The target is the bacterial UPF0310 protein Varpa_2087.

Target sequence: MAQRNWIAVASAEHARRGRDHRPLGFMQVGHGKLGPLKRIAAGDRVAYYSPATVFGGTDKLQSFVSIGIVLPGEPYEFDMGGGFIPWRRDVSYAASHEAPIAPLIEHLAFIETPKQWGYKFRFGMFDVTDADMALIARTMKADLKMLAL

Starting minibinder sequence: SSEEKNEEVKKEVEKAKSNKEAAKILADALDAAHAAKDKELQKQLVKLIKEAVKESDKPEELIAMLRKAAAGMTNIAAKDLLLFVADILMDDLQ

Predicted starting complex, target first:
Amino acid sequence: MAQRNWIAVASAEHARRGRDHRPLGFMQVGHGKLGPLKRIAAGDRVAYYSPATVFGGTDKLQSFVSIGIVLPGEPYEFDMGGGFIPWRRDVSYAASHEAPIAPLIEHLAFIETPKQWGYKFRFGMFDVTDADMALIARTMKADLKMLAL
Amino acid sequence: SSEEKNEEVKKEVEKAKSNKEAAKILADALDAAHAAKDKELQKQLVKLIKEAVKESDKPEELIAMLRKAAAGMTNIAAKDLLLFVADILMDDLQ
Repeated sequence: MAQRNWIAVASAEHARRGRDHRPLGFMQVGHGKLGPLKRIAAGDRVAYYSPATVFGGTDKLQSFVSIGIVLPGEPYEFDMGGGFIPWRRDVSYAASHEAPIAPLIEHLAFIETPKQWGYKFRFGMFDVTDADMALIARTMKADLKMLAL
Repeated sequence: SSEEKNEEVKKEVEKAKSNKEAAKILADALDAAHAAKDKELQKQLVKLIKEAVKESDKPEELIAMLRKAAAGMTNIAAKDLLLFVADILMDDLQ
């Protein structure tokens, strides 16, 4: 089956927490919603875009923070304590460097209007082409073979 | 009891003279509740954090101070929970 490619939007603090989690990385979408996770098939690629370091923050990080492959298994609940039980999926994150989006704006096909490039990220999670994901992966210096790109 | 400890924290938060002070009280309490593995107190403290933000004159400032206070926390799970709660509360304000 053809792998799909997803851009998910979160603060860097959130995306880094999932990326750096051990023994295995995870993803949460929309503060732990189930629906978006059900759209992702095992083997699909995910990359996180972070507009800011923290949610609602004022810095302009505007960078891709993580990239990986979503692993087999259904979405599962994770008890964070305090009454919060967000939904997660396990992710095998590639070794990568965080990379600003600015050099990519004119080259990403999903950015239809470069002067309004930020609009697409309001959707929170959306699919992109193999070409766009490969460009993101290369810019992040991620292992394209690991990502099957 | 967990309820008694939560009431003590609530009274200290009510005495706080700034959002910075309130945030440190809440973060320290959550850190301690995790260290003690007191699941019920963790739930009560999260509710108290939500109430404090809801009732604050400057809710965005209080959330920012909670994030800043998280840097000083020693329990990893408590820190992760506080940062997750801060994200949800900020999103709710938007």

All structures here are computed, as is every verdict on whether a change strengthens, weakens or maintains binding; none is measured.

Problem: What do the replacements Asp80Tyr and Leu81Val, in the binder's fifth helix, do to the starting design?

Solution: They are predicted to diminish binding sharply. Asp80 originally rests against target Arg17, and Leu81 against target Met80, Gly81 and Phe84. The mutant cannot be placed reliably on the target. Losing an acid beside arginine or shortening a contacting leucine could each be responsible. The starting design remains the current lead.

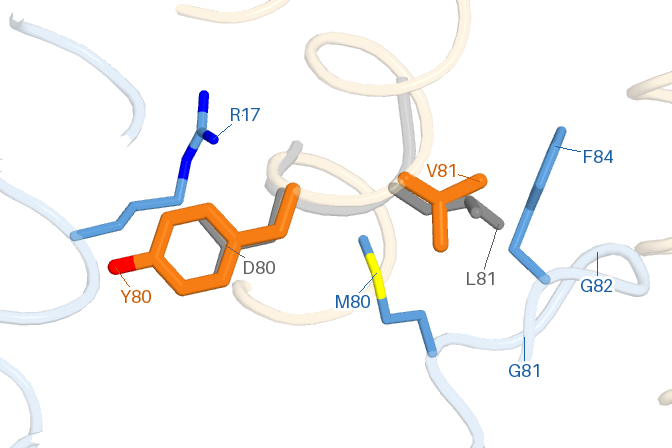
Leu81Val and Asp80Tyr near target Arg17, Met80 and Phe84, with old side chains gray, new ones orange and target residues blue. Dashes in these pictures mark polar contacts in a single prediction; the text follows the consensus of the predictions, so the two can differ.

Problem: How does Phe84Ile, in the binder's fifth helix, fare alone?

Solution: This mutant is a far poorer predicted binder and is dropped. The binder's Phe84 nestles among target His31, Met80, Phe84 and Pro86, whereas isoleucine yields no trustworthy docking. Its branching near the backbone may fit this site badly.

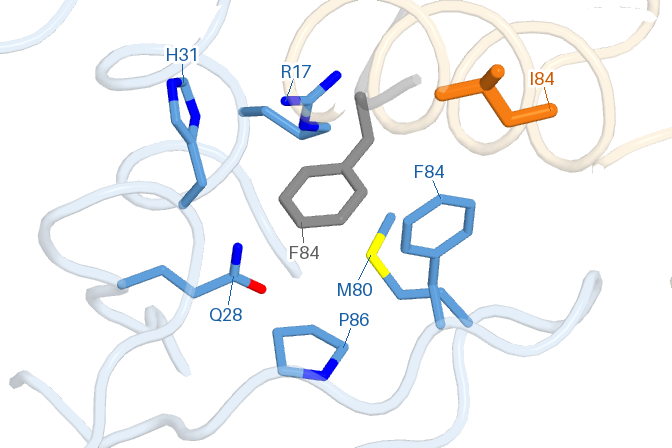
Phe84Ile, laid onto the earlier design's pose, near target His31, Met80, Phe84 and Pro86.

Problem: What follows from Asp80Gly with Ile88Ser, both in the fifth helix?

Solution: The pair is expected to hurt badly and is discarded. Glycine removes the side chain facing target Arg17, and serine puts a small polar group where Ile88 meets target His31 and Phe84. No convincing complex emerges, plausibly because contact surface is lost and both newcomers are poorer helix formers.

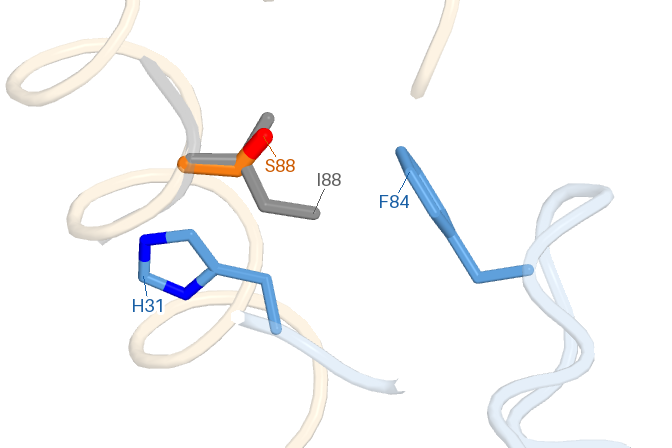
Ile88Ser, laid onto the earlier design's pose, beside target His31 and Phe84.

Problem: What about Glu55Lys in the third helix with Met90Gln in the fifth?

Solution: Together they are predicted to boost binding, and the mutant becomes the current lead. Binder position 55 has no lasting target contact with either charge. Gln90 lies against target Phe55, as methionine did. Glutamine offers similar reach with a more water-compatible tip, but the contacts do not explain the gain or show which replacement supplies it.

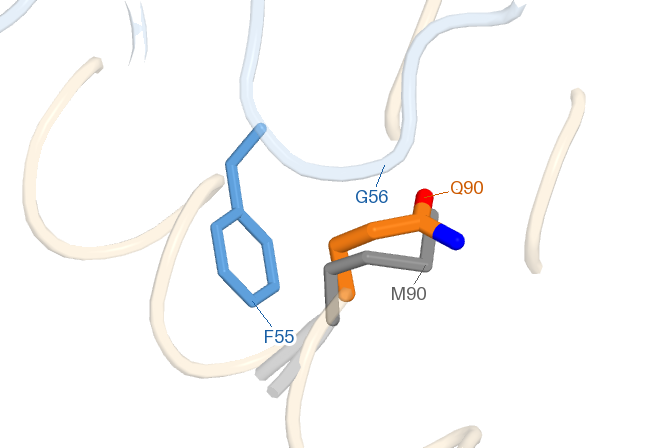
Met90Gln beside target Phe55 and Gly56.

Problem: How do Val13Leu in the first helix and Leu89Val in the fifth compare with the current lead?

Solution: They give a better predicted binder, and both are carried forward. Neither position consistently touches the target, before or after. Lengthening one hydrophobic side chain and shortening another might adjust the binder's own packing, though that is conjecture.

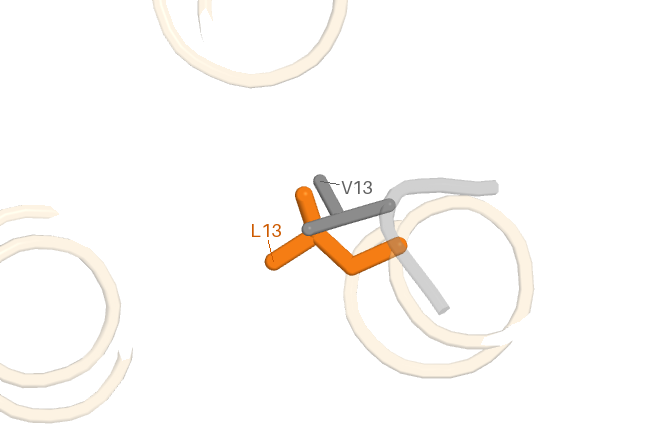
Val13Leu, with no target residue close enough to draw.

Problem: What happens with Gln42Asn in the third helix and Leu81Gly in the fifth?

Solution: This combination is predicted to destabilize the complex severely, so the current lead stays. Gln42 only grazes target Gly81 and Gly82, while Leu81 presses on target Gly81 and Phe84. The mutant's placement is uncertain. Removing leucine's entire side chain seems the likelier cause, although the two effects are not separated.

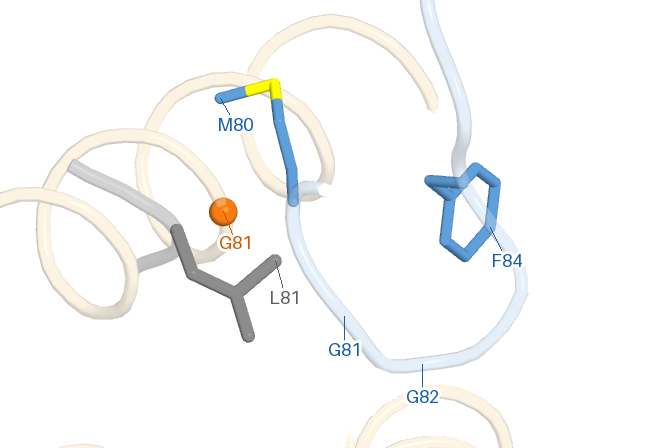
Leu81Gly near target Met80, Gly81, Gly82 and Phe84.

Problem: Does Ile25Val, in the second helix, change anything?

Solution: Predicted binding is essentially unchanged. Neither residue keeps contact with the target, and the binder apparently tolerates one fewer methyl group here. The current lead retains isoleucine.

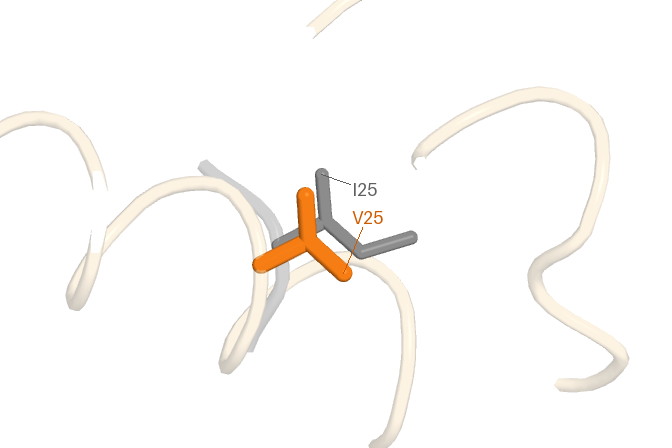
Ile25Val, with no target residue near enough to show.

Problem: What comes of Val46Leu in the third helix with Leu81Phe in the fifth?

Solution: A steep fall in binding is predicted, and neither is kept. Val46 covers target Gly82 and Phe84, and Leu81 covers target Gly81 and Phe84. With both enlarged, no dependable binding arrangement appears. Glycines let a partner approach the backbone closely, so extra bulk may crowd this loop.

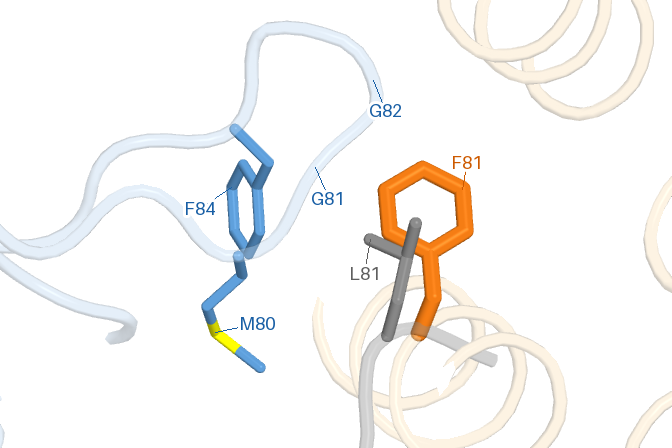
Leu81Phe facing target Met80, Gly81, Gly82 and Phe84.

Problem: What is the effect of Thr74Lys, in the loop before the fifth helix?

Solution: It is expected neither to help nor to hurt appreciably. Threonine has no persistent target contact, and lysine's positive charge finds no steady target partner either. The current lead stands.

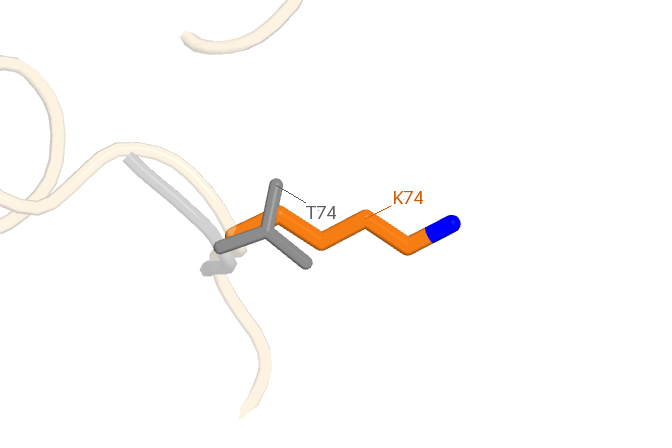
Thr74Lys, with no target residue within drawing range.

Problem: How does the binder respond to Lys39Tyr in the third helix and Asp80Gln in the fifth?

Solution: The mutant is a much poorer predicted binder and is set aside. In the current lead, Lys39 forms a salt bridge with target Asp79, and Asp80 forms another with target Arg17. Both new residues are neutral, and the mutant docks without confidence. Losing these charge pairs is a reasonable explanation, though their shares are unknown.

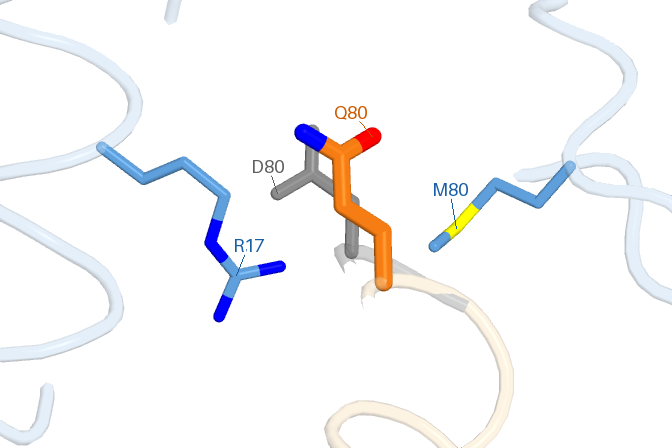
Asp80Gln near target Arg17 and Met80.

Problem: Where do Phe84Gln and Ile88Val, a turn apart in the fifth helix, leave the design?

Solution: Binding is predicted to stay about level, and the current lead is retained. Gln84 keeps phenylalanine's contacts with target Met80 and Phe84 but loses target His31. Val88 touches target Phe84, where Ile88 touched target His31. An aromatic ring at binder position 84 thus appears dispensable in this pairing, perhaps because flexible glutamine adapts while valine supplies neighboring packing.

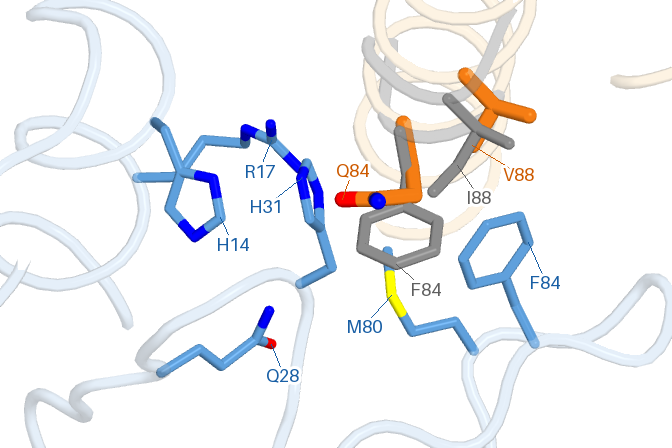
Phe84Gln and Ile88Val near target His31, Met80 and Phe84.

Problem: What results from Phe84Leu with Gln90Lys, both in the fifth helix?

Solution: These replacements are predicted to diminish binding greatly and are not adopted. The binder's Phe84 contacts target His31, Met80 and Phe84, and Gln90 contacts target Phe55; the mutant has no credible placement. Leucine's forked shape or lysine's charge could be at fault. Given the glutamine mutant at position 84, losing the ring is not a sufficient explanation.

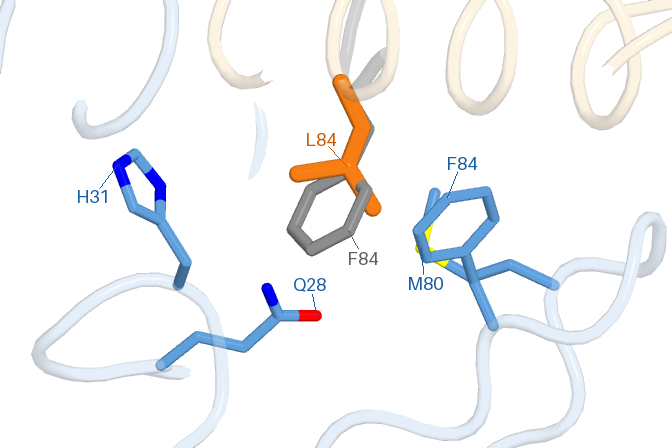
Phe84Leu near target Gln28, His31, Met80 and Phe84.

Problem: How does Leu81Phe fare alongside Gln90Asn in the same helix?

Solution: The complex is predicted to be strongly destabilized, leaving the current lead in place. Phenylalanine adds bulk where Leu81 meets target Gly81 and Phe84, and asparagine shortens the side chain reaching target Phe55. The model finds no reliable docking. Both Leu81Phe mutants fare similarly, which suggests crowding without isolating it.

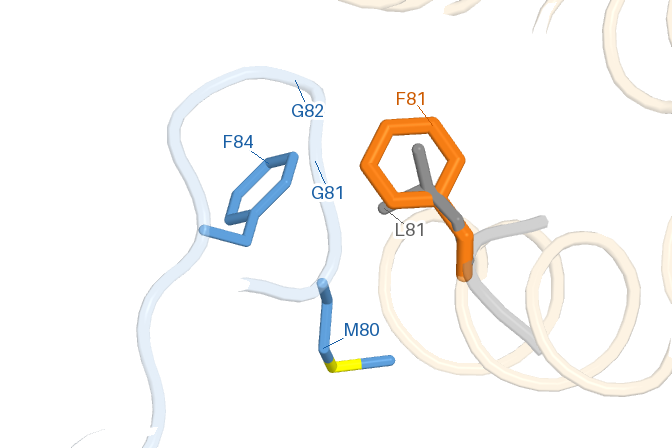
Leu81Phe beside target Met80, Gly81, Gly82 and Phe84.

Problem: What does His34Val, in the second helix, do?

Solution: It is expected to help, and this mutant becomes the current lead. Neither histidine nor valine steadily touches the target, but the binder's Leu81 gains a contact with target Gly82. A small hydrophobic residue may settle the binder's helices differently, improving the fit indirectly.

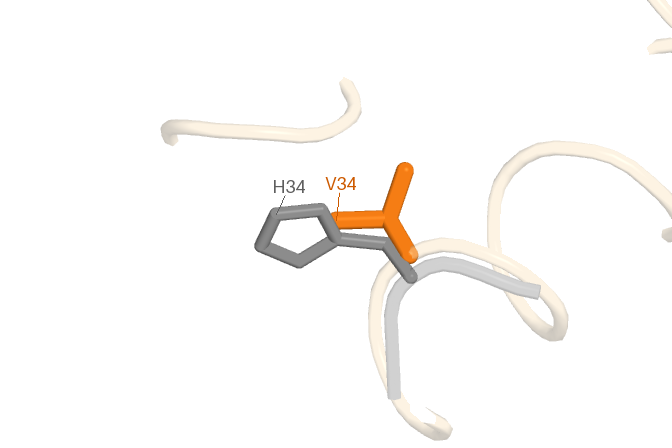
His34Val, with no target residue close enough to appear.

Problem: What happens with the adjacent fifth-helix replacements Leu83Ile and Phe84Val?

Solution: Predicted binding drops substantially, so neither is kept. Ile83 preserves leucine's contact with target Glu13. Val84 still touches target Met80 and Phe84, but both it and the binder's Ile88 lose target His31. The binder's Asp87 gains packing and a hydrogen bond with target His14, apparently without compensating. Because the glutamine mutant also loses His31, two neighboring residues branched near the backbone, which helices disfavor, may be the better explanation.

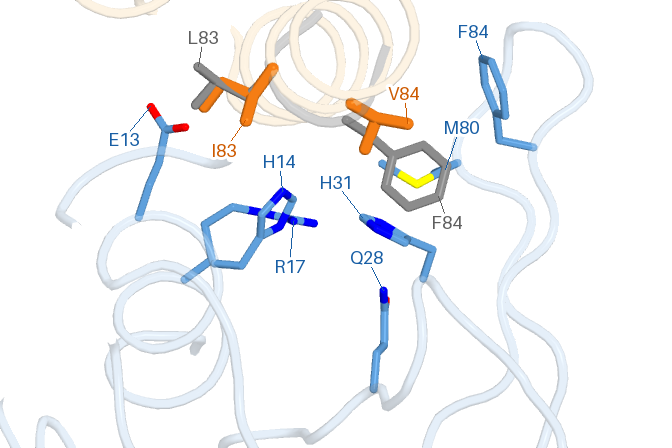
Phe84Val and Leu83Ile near target Glu13, His14, His31, Met80 and Phe84.

Problem: What is the outcome of Val46Ile in the third helix with Leu83Asp in the fifth?

Solution: The pair is expected to hurt considerably and is dropped. Ile46 keeps valine's contacts with target Gly82 and Phe84. Asp83 still touches target Glu13 but now brings negative charges together. Elsewhere, the binder's Leu81 loses target Gly82, and its Asp87 gains packing and a hydrogen bond with target His14. Repulsion is a plausible cause, though isoleucine's extra bulk may contribute.

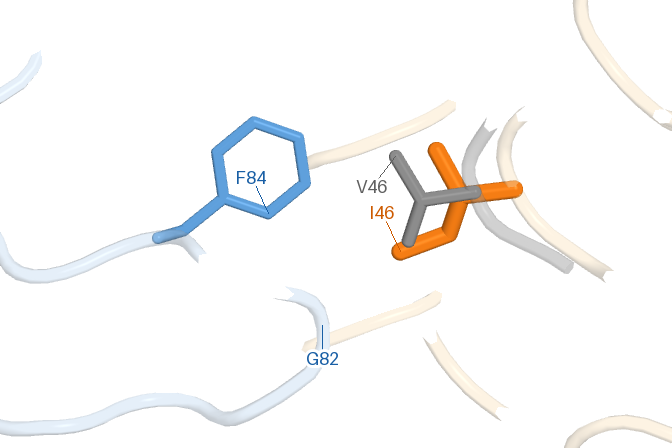
Val46Ile beside target Gly82 and Phe84.

Problem: How do Lys43Asn in the third helix and Arg67Lys in the fourth perform?

Solution: They make a far poorer predicted binder, and the current lead stays. Asn43 trades lysine's packing on target Gly82 and Gly83 for a hydrogen bond to the Gly83 backbone. Lys67 retains arginine's hydrogen bond to the target Phe55 backbone but loses contact with target Val54. The binder's Asp87 also ceases to sit near the like-charged target Glu13. The lost packing seems to outweigh these compensations.

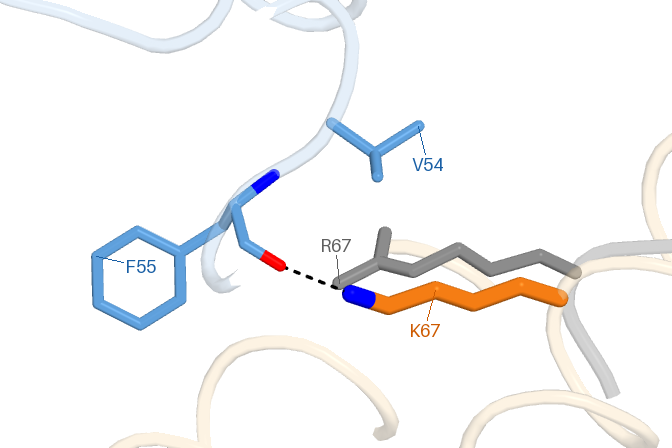
Arg67Lys beside target Val54 and Phe55.

Problem: What does Asp80Pro do in the fifth helix?

Solution: It is predicted to diminish binding heavily and is not kept. Proline still touches target Arg17, but lacks aspartate's negative charge and cannot donate a helical backbone hydrogen bond. Lost charge complementarity would fit all the Asp80 mutants, with helix distortion a possible extra cost here.

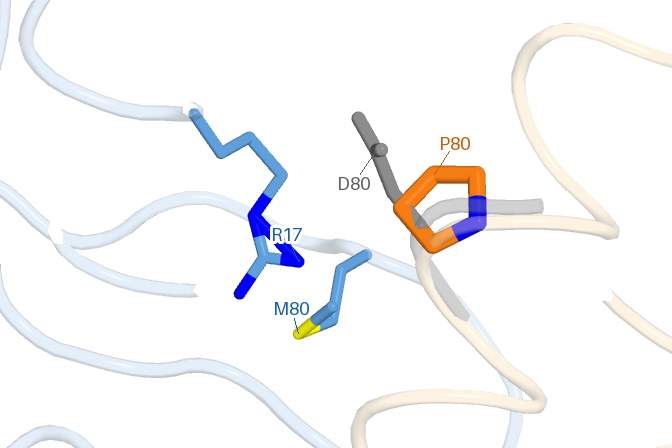
Asp80Pro near target Arg17 and Met80.

The best design overall is the His34Val mutant, which also carries Val13Leu, Glu55Lys, Leu89Val and Met90Gln. It is a far better predicted binder than the starting design, with a confidently modelled interface.

Final sequence: SSEEKNEEVKKELEKAKSNKEAAKILADALDAAVAAKDKELQKQLVKLIKEAVKKSDKPEELIAMLRKAAAGMTNIAAKDLLLFVADIVQDDLQ

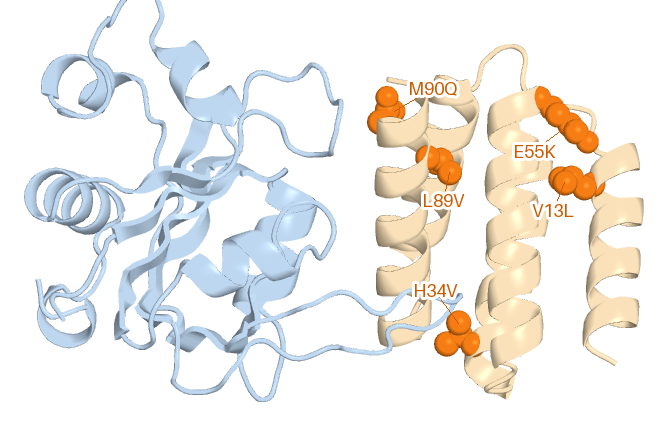
The whole final complex, with the target pale blue, the binder pale orange and side chains that differ from the start as orange spheres.

For this target, the predictions favor close hydrophobic packing around the loop from Met80 to Phe84, supplied by the binder's Val46, Leu81, Phe84 and Val85, with Ile88 on nearby target His31. Valine at 46 and leucine at 81 are the best-supported sizes, although their alternatives all come in paired replacements. At binder position 84, phenylalanine is favored and glutamine is tolerated alongside Val88, while mutants carrying isoleucine, leucine or valine are much poorer predicted binders.

Around this patch, the predictions favor an acid at binder position 80 facing target Arg17, lysine at 39 opposite target Asp79, and uncharged Leu83 beside target Glu13. The binder's long Lys43 and Arg67 side chains pack on the glycine-rich loop and target Val54, respectively. Its Gln42 and Arg67 form hydrogen bonds to the target backbone, and its Asp87, Gln90 and Asp91 rest on target Phe55.

The changes to avoid, by these predictions, are added bulk or lost packing at the glycine-rich loop, removal of the complementary charges, another acid beside target Glu13, and glycine or proline in the fifth helix. They also favor exploring beyond the interface, since four of the five retained replacements make no steady contact with the target.